Nanobody Variants Against UPF0102 Protein A3843_09205

The nanobody covers a mixed surface on UPF0102 protein A3843_09205 from Hyphomicrobiales. Helices present charged and polar side chains beside aromatic residues on the strands, and a loop near the C terminus extends the site.

Target sequence: MVSITPKTSRATTGRRESRQKAERRGLRAETLACWLLRLKGYRILTRRFKTRQGEIDIVAQRGARLAFVEVKARQTPRAALEALTPRTQRRIENAARQWTSRAQPTADLTYCFDAILVCPWCWPCHVTNAFAPQAHW

Starting nanobody sequence: QVQLVESGGGMVQPGGSLRLSCAASGFTSDDHSMSWVRRAPGKGPEWVSYISLLGFIKLYADSVKGRFTISRDNAKNTLYLQMNSLKPEDTALYYCARYHLGEGGKTYWGQGTQVTVSS

Here is the predicted structure of the unmutated complex.
């Protein structure tokens, strides 16, 4: 028998409201990220692609480059980078595999995992290949 | 503790092939992206190739595209680099590396395996 201690605290209520604020901030940041990508010559193929095993915020293409993009809105660029966890990468990779299986792109494309960091008082930062070491040097 | 052990290096003539292996221990095989990095004599480290957690994404430096192929076998917790059409400028000490942004940017390196390409 599993013993469960219920949590009934103000932290639980505040967490729900904070989650709703984060959802709205994420939607605005995603819209900004899409405009940034369009200005850079990308075509937006899919937004908010969700599966049981993962999700991708944006799928975009420029030439032979197919980018699976994660948008992170945080107070600082460092906090946004730290939110790119292994769990996030796994979920993006699982979703990317499912997206390509359904979309069946016909071109010889180079697949990339990118991030767009959105922070107050800063220009959005498009980090190409955000999970590769070279992107962080 | 995380350990990375490279093997498969050696001496080959230009145009030859080698297959490098990196045996990893101390972590779950599909939880980490992996890279190959090389250091030629008198030079700083040069990134060579990257492979994502499940192998869906593979990236290469321009200098090795078309000649090198990265792969992984998560069941064996092993990373590979197939090197074809080797050139003298590929001579270097080759390291496999585990990098994870969310762990504070820690990079784990192996001891390296020497690749020498000469006539």
């Amino acid at each position: 028998m599993v013993s469960i201690t219920p949590k009934t605290s103000r932290a639980t209520t505040g967490r729900r409201e904070s989650r709703q604020k984060a959802e709205r901030r994420g939607l605005r940041a995603e819209t900004l990220a899409c405009w940034l990508l369009r200005l850079k010559g990308y075509r937006i193929l899919t937004r908010r692609f969700k599966t049981r095993q993962g999700e991708i915020d944006i799928v975009a293409q420029r030439g032979a480059r197919l980018a699976f993009v994660e948008v992170k809105a945080r107070q600082t660029p460092r906090a946004a980078l730290e939110a790119l966890t292994p769990r996030t990468q796994r979920r993006i990779e699982n979703a990317a595999r499912q997206w390509t299986s359904r979309a069946q792109p016909t071109a010889d494309l180079t697949y990339c995992f990118d991030a767009i960091l959105v922070c107050p008082w800063c220009w959005p930062c498009h980090v190409t290949n955000a999970f590769a070491p070279q992107a962080h040097w | 503790q995380v350990q990375l052990v490279e093997s498969g290096g050696g001496m080959v003539q230009p145009g030859g092939s080698l297959r490098l292996s990196c045996a990893a221990s101390g972590f779950t095989s599909d939880d980490h992206s992996m890279s190959w990095v090389r250091r030629a004599p008198g030079k700083g480290p040069e990134w060579v190739s990257y492979i994502s957690l499940l192998g869906f994404i593979k990236l290469y430096a321009d200098s090795v595209k078309g000649r090198f192929t990265i792969s992984r076998d998560n069941a064996k917790n092993t990373l590979y680099l197939q090197m074809n059409s080797l050139k003298p400028e590929d001579t270097a000490l080759y390291y496999c590396a585990r990098y994870h942004l969310g762990e504070g940017g820690k990079t784990y390196w192996g001891q390296g395996t020497q690749v020498t390409v000469s006539s």

All structures and outcomes here are computed predictions for the interface, not measurements. Numbering runs sequentially along each chain and follows no antibody scheme. Edited residues belong to the binder, and the residues they touch belong to the target. Each variant is built on the reference, the best design so far, and its edits are dropped unless it becomes the new reference.

1. The first variant combines Ser35→Met in CDR1, Ile57→Val in CDR2 and His100→Asp in CDR3. Ser35 grazes target Pro133, Ile57 lies against Tyr111 and Phe113, and His100 meets Pro86. The predicted effect is very unfavorable for binding. No reliable pose emerges, so contacts cannot explain the loss.

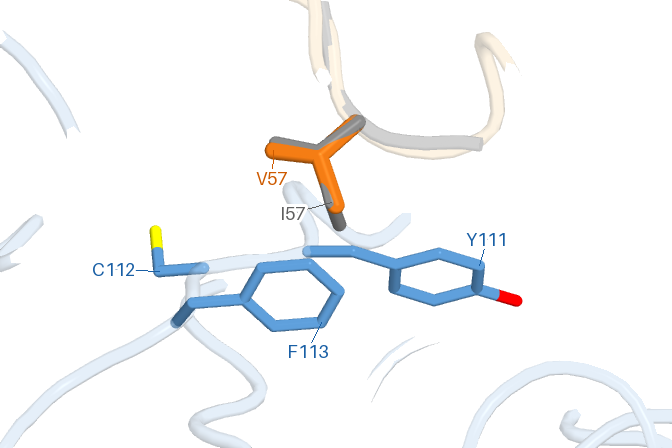
Ile57→Val is overlaid on the reference pose near target Tyr111, Cys112 and Phe113, with the old side chain gray, the new one orange and target residues blue. Throughout, dashed lines are the polar contacts of just the one model drawn; the text goes by what most predictions agree on, which may be fewer bonds.

2. Consider Leu53→Asp and Phe56→Ser in CDR2, with Tyr99→Arg in CDR3. Leu53 touches target Gln89 and Arg90, Phe56 nestles among Phe68, Glu93, Ala96, Arg97, Thr100 and Tyr111, and Tyr99 meets Pro133 and His136. The edits are predicted to hurt binding badly. The binder's placement becomes uncertain, plausibly because polar replacements give up so much nonpolar packing.

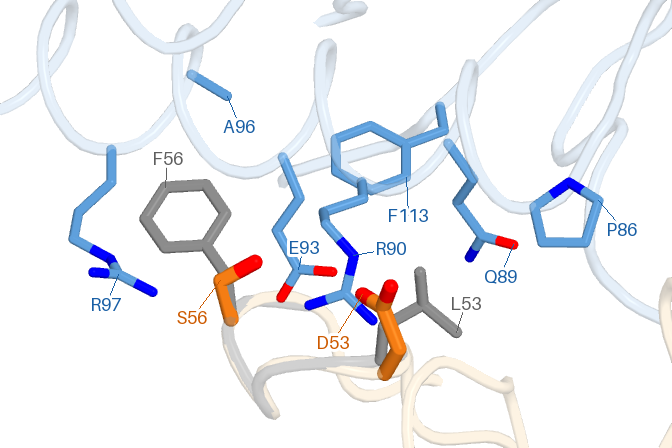
Phe56→Ser and Leu53→Asp are overlaid on the reference pose near target Arg90, Glu93 and Arg97.

3. Ser35→Met and Ile57→Val now come as a pair, altering the residues beside target Pro133 and against Tyr111 and Phe113. Predicted binding after these edits is far weaker, with no dependable pose. The first variant's loss therefore does not require Asp100.

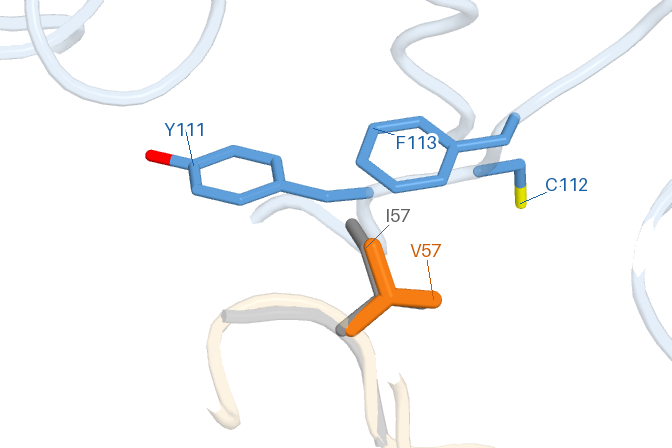
Ile57→Val is overlaid on the reference pose beside target Tyr111, Cys112 and Phe113.

4. This variant carries Ser52→Phe and Leu59→Tyr in CDR2, with Leu101→Trp in CDR3. Ser52 hydrogen-bonds to target Glu93, Leu59 touches Asn129, and Leu101 contacts Leu81, Leu84 and His136. Its computed binding is far weaker than that of the reference. No convincing complex forms. Phenylalanine cannot supply serine's hydrogen bond, and any of the larger rings may crowd the site.

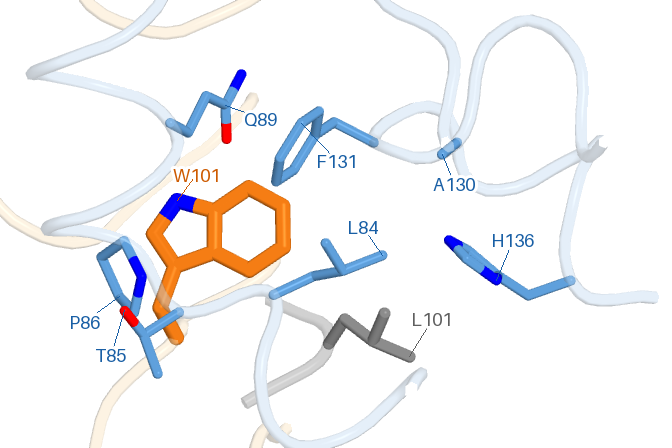
Leu101→Trp is overlaid on the reference pose near target Leu84, Phe131 and His136.

5. Leu53→Arg replaces the leucine against target Gln89 and Arg90, while Gly102→Leu changes a CDR3 glycine that brushes Glu82 and Leu84. The predicted binding outlook is strongly negative, and the pose is unresolved. The arginine might repel target Arg90, or CDR3 might need glycine's flexibility.

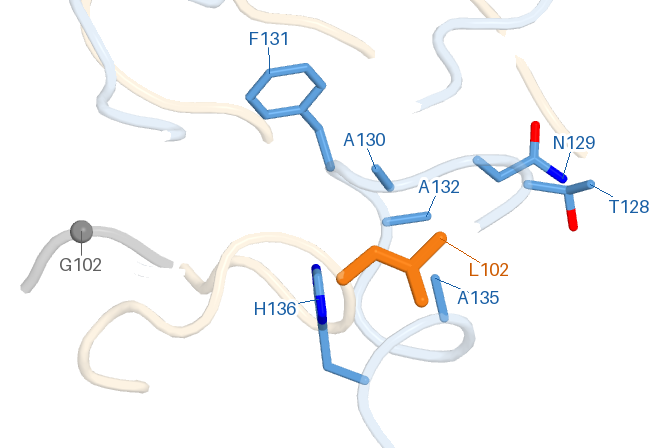
Gly102→Leu is overlaid on the reference pose near target Ala130, Phe131 and His136.

6. Asp30→Tyr in CDR1 joins Phe56→Ser and His100→Phe. The Asp30 backbone hydrogen-bonds to target Arg90, Phe56 sits between helix and strands, and His100 touches Pro86. The computed effect is very unfavorable for binding, leaving no trustworthy pose. Both variants containing Ser56 fare badly, which suggests that the ring matters, though neither isolates it.

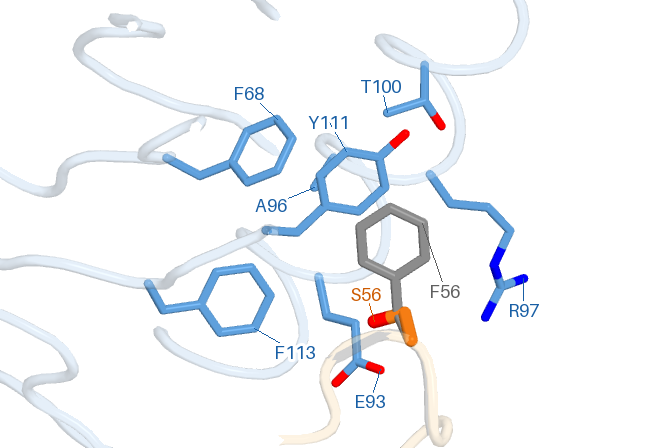
Phe56→Ser is overlaid on the reference pose among target Phe68, Ala96, Arg97 and Tyr111.

7. Take Ser29→Phe in CDR1 with Ile57→Val. Ser29 has no lasting target contact, while Ile57 rests on Tyr111 and Phe113. The pair is predicted to help binding, and this variant becomes the reference. Val57 keeps both partners and adds Cys112, while Phe29 makes no steady contact. Binder Phe56 gains target Phe113, and binder Tyr99 loses His136. The smaller valine may let CDR2 settle closer, although an indirect contribution from Phe29 is possible. Met35 now looks the likelier liability in variants 1 and 3.

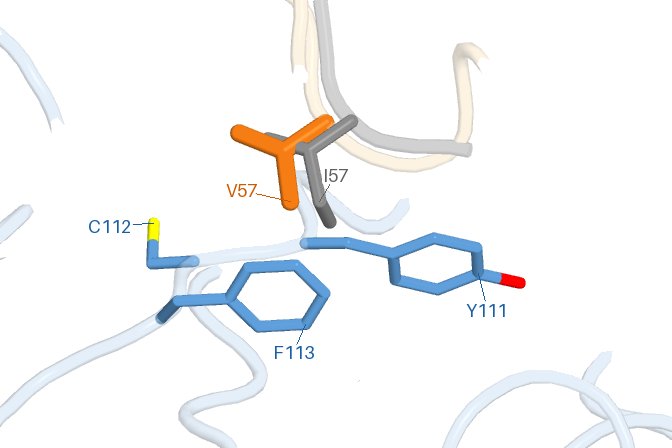
Ile57→Val is shown with target Tyr111, Cys112 and Phe113.

8. Ser33→Phe changes a CDR1 residue that skims target Gln89 and Phe131, and Gly55→Asp changes a CDR2 residue whose backbone hydrogen-bonds to Glu93. Modelled binding after these edits is far weaker. The binder finds no reliable position, perhaps because aspartate brings a like charge toward target Glu93 or because the ring lacks room.

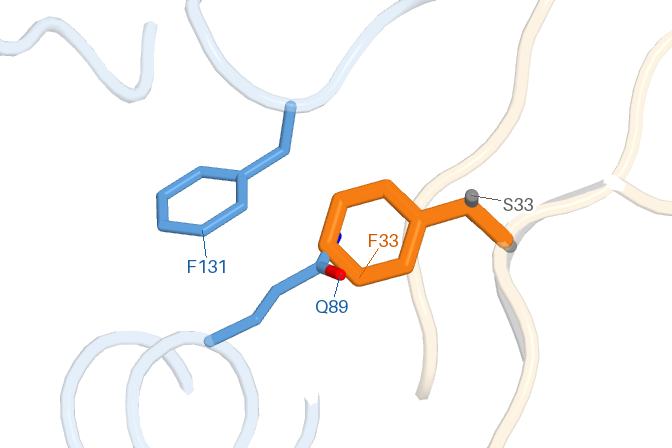
Ser33→Phe is overlaid on the reference pose beside target Gln89 and Phe131.

9. Here the variant is Phe56→Tyr with Val57→Leu. Phe56 occupies the pocket between target helix and strands, and Val57 covers Tyr111, Cys112 and Phe113. Predicted binding is far weaker than that of the reference, and the pose is doubtful. Each edit adds little bulk, which hints at a close fit in this region.

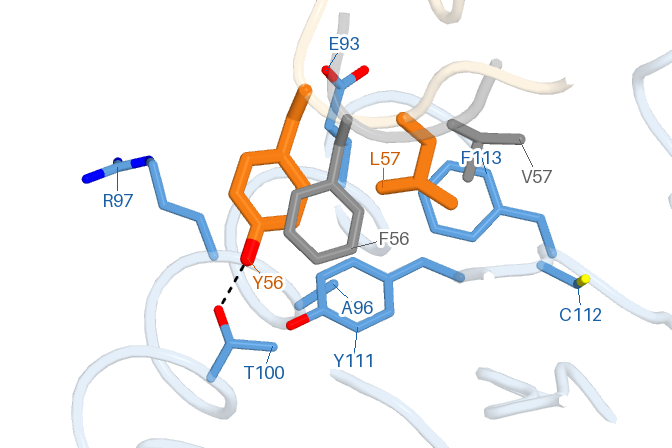
Phe56→Tyr and Val57→Leu are shown with target Glu93, Arg97, Tyr111 and Phe113.

10. Tyr50→Val in CDR2 accompanies Leu101→Ile. Tyr50 hydrogen-bonds to target Gln89 and the Phe131 backbone and lies along Phe131, Ala132 and Pro133. In this reference, Leu101 only brushes Leu84 and Ala130. The predicted binding outlook is negative. Val50 retains just Ala132, while Ile101 meets Leu81, Leu84 and Ala130. Losing the broad ring probably outweighs the gains, which include a hydrogen bond from binder Ser33 to the target Phe131 backbone.

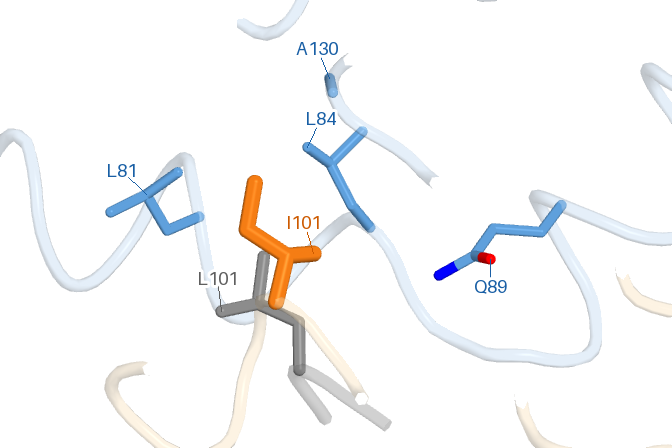
Leu101→Ile is shown with target Leu81, Leu84, Gln89 and Ala130.

11. Asp30→Gly is paired with Gly102→Gln. Asp30 now holds target Arg90 through a salt bridge and a backbone hydrogen bond, and Gly102 grazes Leu84. The predicted effect is roughly neutral for binding, so the reference stands. Gly30 loses steady contact, and Gln102 only skims the surface from Leu81 to Pro86. The salt bridge may be worth little, as exposed ones often are, or the edits may offset each other.

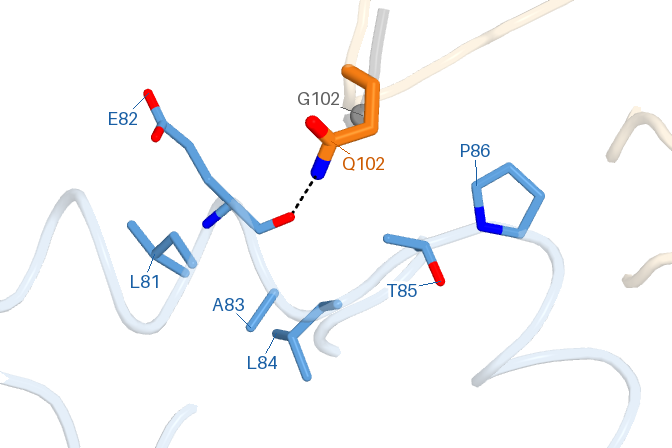
Gly102→Gln is shown beside target Leu81 through Pro86.

12. Turn to Tyr50→Leu, Leu54→Thr and Phe56→His, all in CDR2. Tyr50 lines the target loop at Phe131 to Pro133, Leu54 leans on Glu93 and Arg97, and Phe56 fills its pocket. These edits are expected to hurt binding severely. No clear pose results. Smaller side chains, including a more polar ring at 56, may leave the site poorly filled.

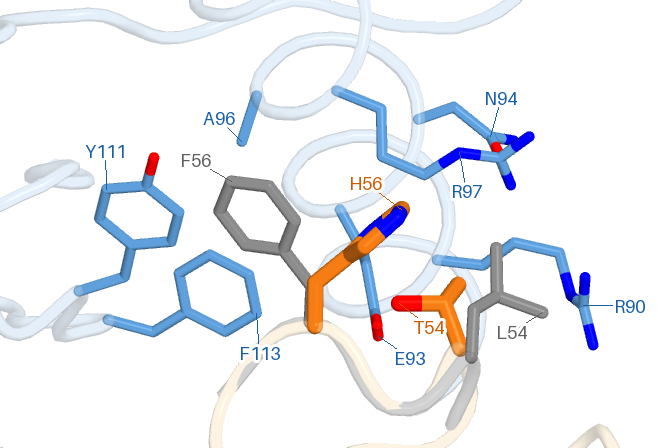
Phe56→His and Leu54→Thr are overlaid on the reference pose near target Glu93, Arg97 and Tyr111.

13. Ser35→Trp and Val57→Leu alter the light contact with target Pro133 and the packing against Tyr111, Cys112 and Phe113. Computed binding after these edits is weaker. Trp35 rests on Pro133 and Leu57 keeps valine's partners, so the contacts do not explain the decline. Because the pose survives with Leu57, Tyr56 becomes the stronger suspect in variant 9.

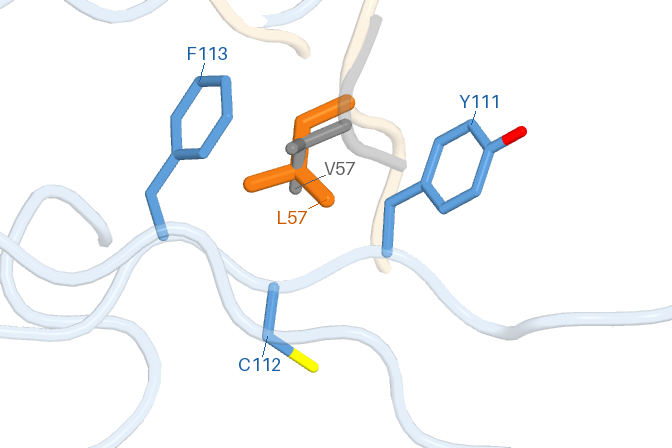
Val57→Leu is shown with target Tyr111, Cys112 and Phe113.

14. This variant combines Tyr50→Trp, Leu54→Gln and, in CDR3, Thr107→Tyr. Tyr50 hydrogen-bonds to target Gln89 and the Phe131 backbone, Leu54 touches Glu93 and Arg97, and Thr107 meets Trp137. Its predicted binding is stronger than that of the reference, which it replaces. Trp50 gives up the hydrogen bonds but still covers Phe131 to Pro133. Gln54 keeps Glu93 and hydrogen-bonds to Asn94, while Tyr107 spans Pro133 and Trp137. Binder Ser52 and Tyr99 also gain target Phe113 and Ala132, respectively. Broader aromatic packing and the new polar contact may both contribute.

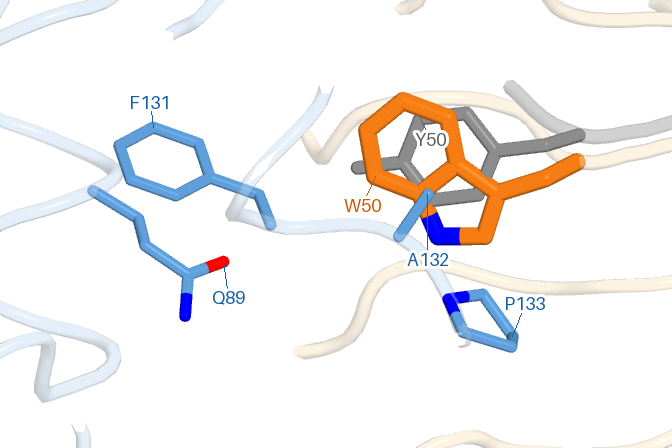
Tyr50→Trp is shown with target Gln89, Phe131, Ala132 and Pro133.

15. Val57→Thr changes the residue on target Tyr111, Cys112 and Phe113, and Leu101→Phe changes the one on Leu84. The modelled binding outlook is strongly negative, with no credible pose. Threonine resembles valine in shape but may bury a hydroxyl on a nonpolar patch, and the ring at 101 may not fit.

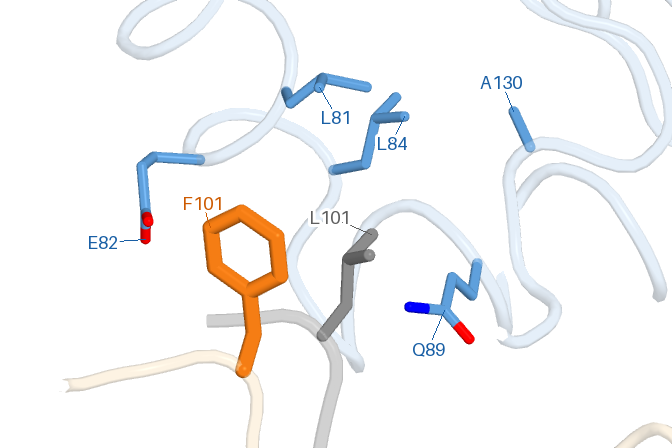
Leu101→Phe is overlaid on the reference pose near target Leu81, Leu84 and Ala130.

16. Consider Tyr99→Ala, Leu101→Ile and Tyr107→Ser. Tyr99 contacts target Ala132 and Pro133, Leu101 touches Leu84, and Tyr107 covers Pro133 and Trp137. The set is predicted to hurt binding. Ala99 and Ser107 make no lasting contacts, Ile101 moves to Phe131 and Pro133, and binder Trp50 loses Pro133. Stripping aromatic cover from the target loop is the likely cost.

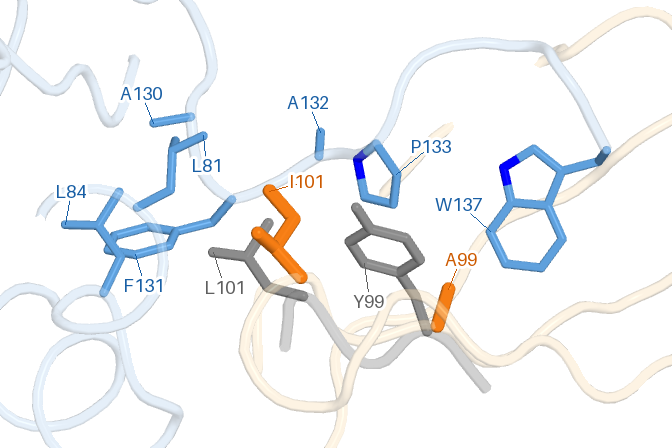
Leu101→Ile and Tyr99→Ala are shown with target Leu84, Phe131, Ala132 and Pro133.

17. Leu59→Phe, Leu101→Tyr and Tyr107→Arg replace residues that touch target Asn129, Leu84, and Pro133 with Trp137, respectively. Predicted binding after these edits is far weaker. The pose shifts: Phe59 keeps Asn129, Tyr101 merely grazes Gln89, and Arg107 has no steady partner. Binder framework residues Val37 and Pro45 lose target Trp137, suggesting that packing around this tryptophan has come apart.

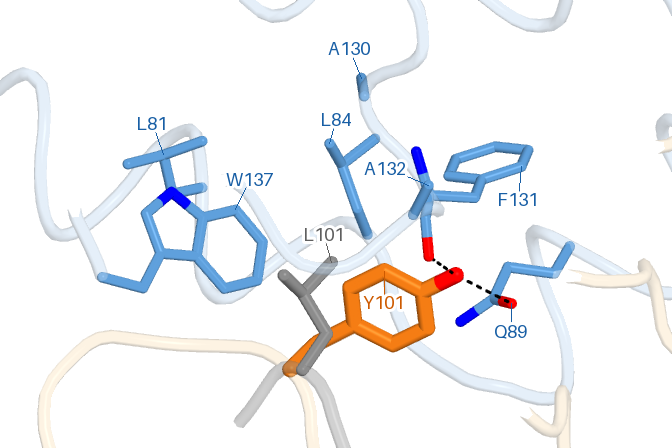
Leu101→Tyr is shown with target Leu84, Gln89, Phe131 and Trp137.

The best design overall is variant 14, which carries Ser29→Phe, Tyr50→Trp, Leu54→Gln, Ile57→Val and Thr107→Tyr. Its predicted binding is far better than that of the starting nanobody, and its interface is modelled with moderate confidence.

Final nanobody sequence: QVQLVESGGGMVQPGGSLRLSCAASGFTFDDHSMSWVRRAPGKGPEWVSWISLQGFVKLYADSVKGRFTISRDNAKNTLYLQMNSLKPEDTALYYCARYHLGEGGKYYWGQGTQVTVSS

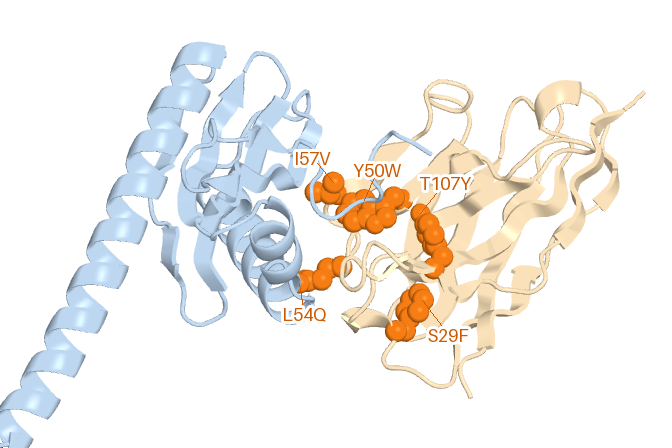
The whole final complex shows the target in pale blue and the binder in pale orange, with side chains that differ from the start as orange spheres.

The predictions favor a binder anchored by CDR2. Its Ser52 side chain and the backbone of residues 53 to 56 hydrogen-bond to target Glu93, with leucine at 53, glycine at 55 and a glutamine at 54 that reaches target Asn94. Phenylalanine at binder position 56 and a compact, nonpolar valine at 57 suit the patch around target Tyr111 and Phe113. Aromatic side chains at binder positions 50, 99 and 107 cover the target's C-terminal loop, where the framework helps enclose target Trp137. On the helix, target Arg90 forms a salt bridge with binder Asp31.

The predictions disfavor variants that shrink those aromatics, replace Phe56, put charge at binder position 53 or 55, enlarge Ser33, Ser35 or Ser52, or place a ring at 101. Because these edits come in combinations, each preference at a single position remains an inference.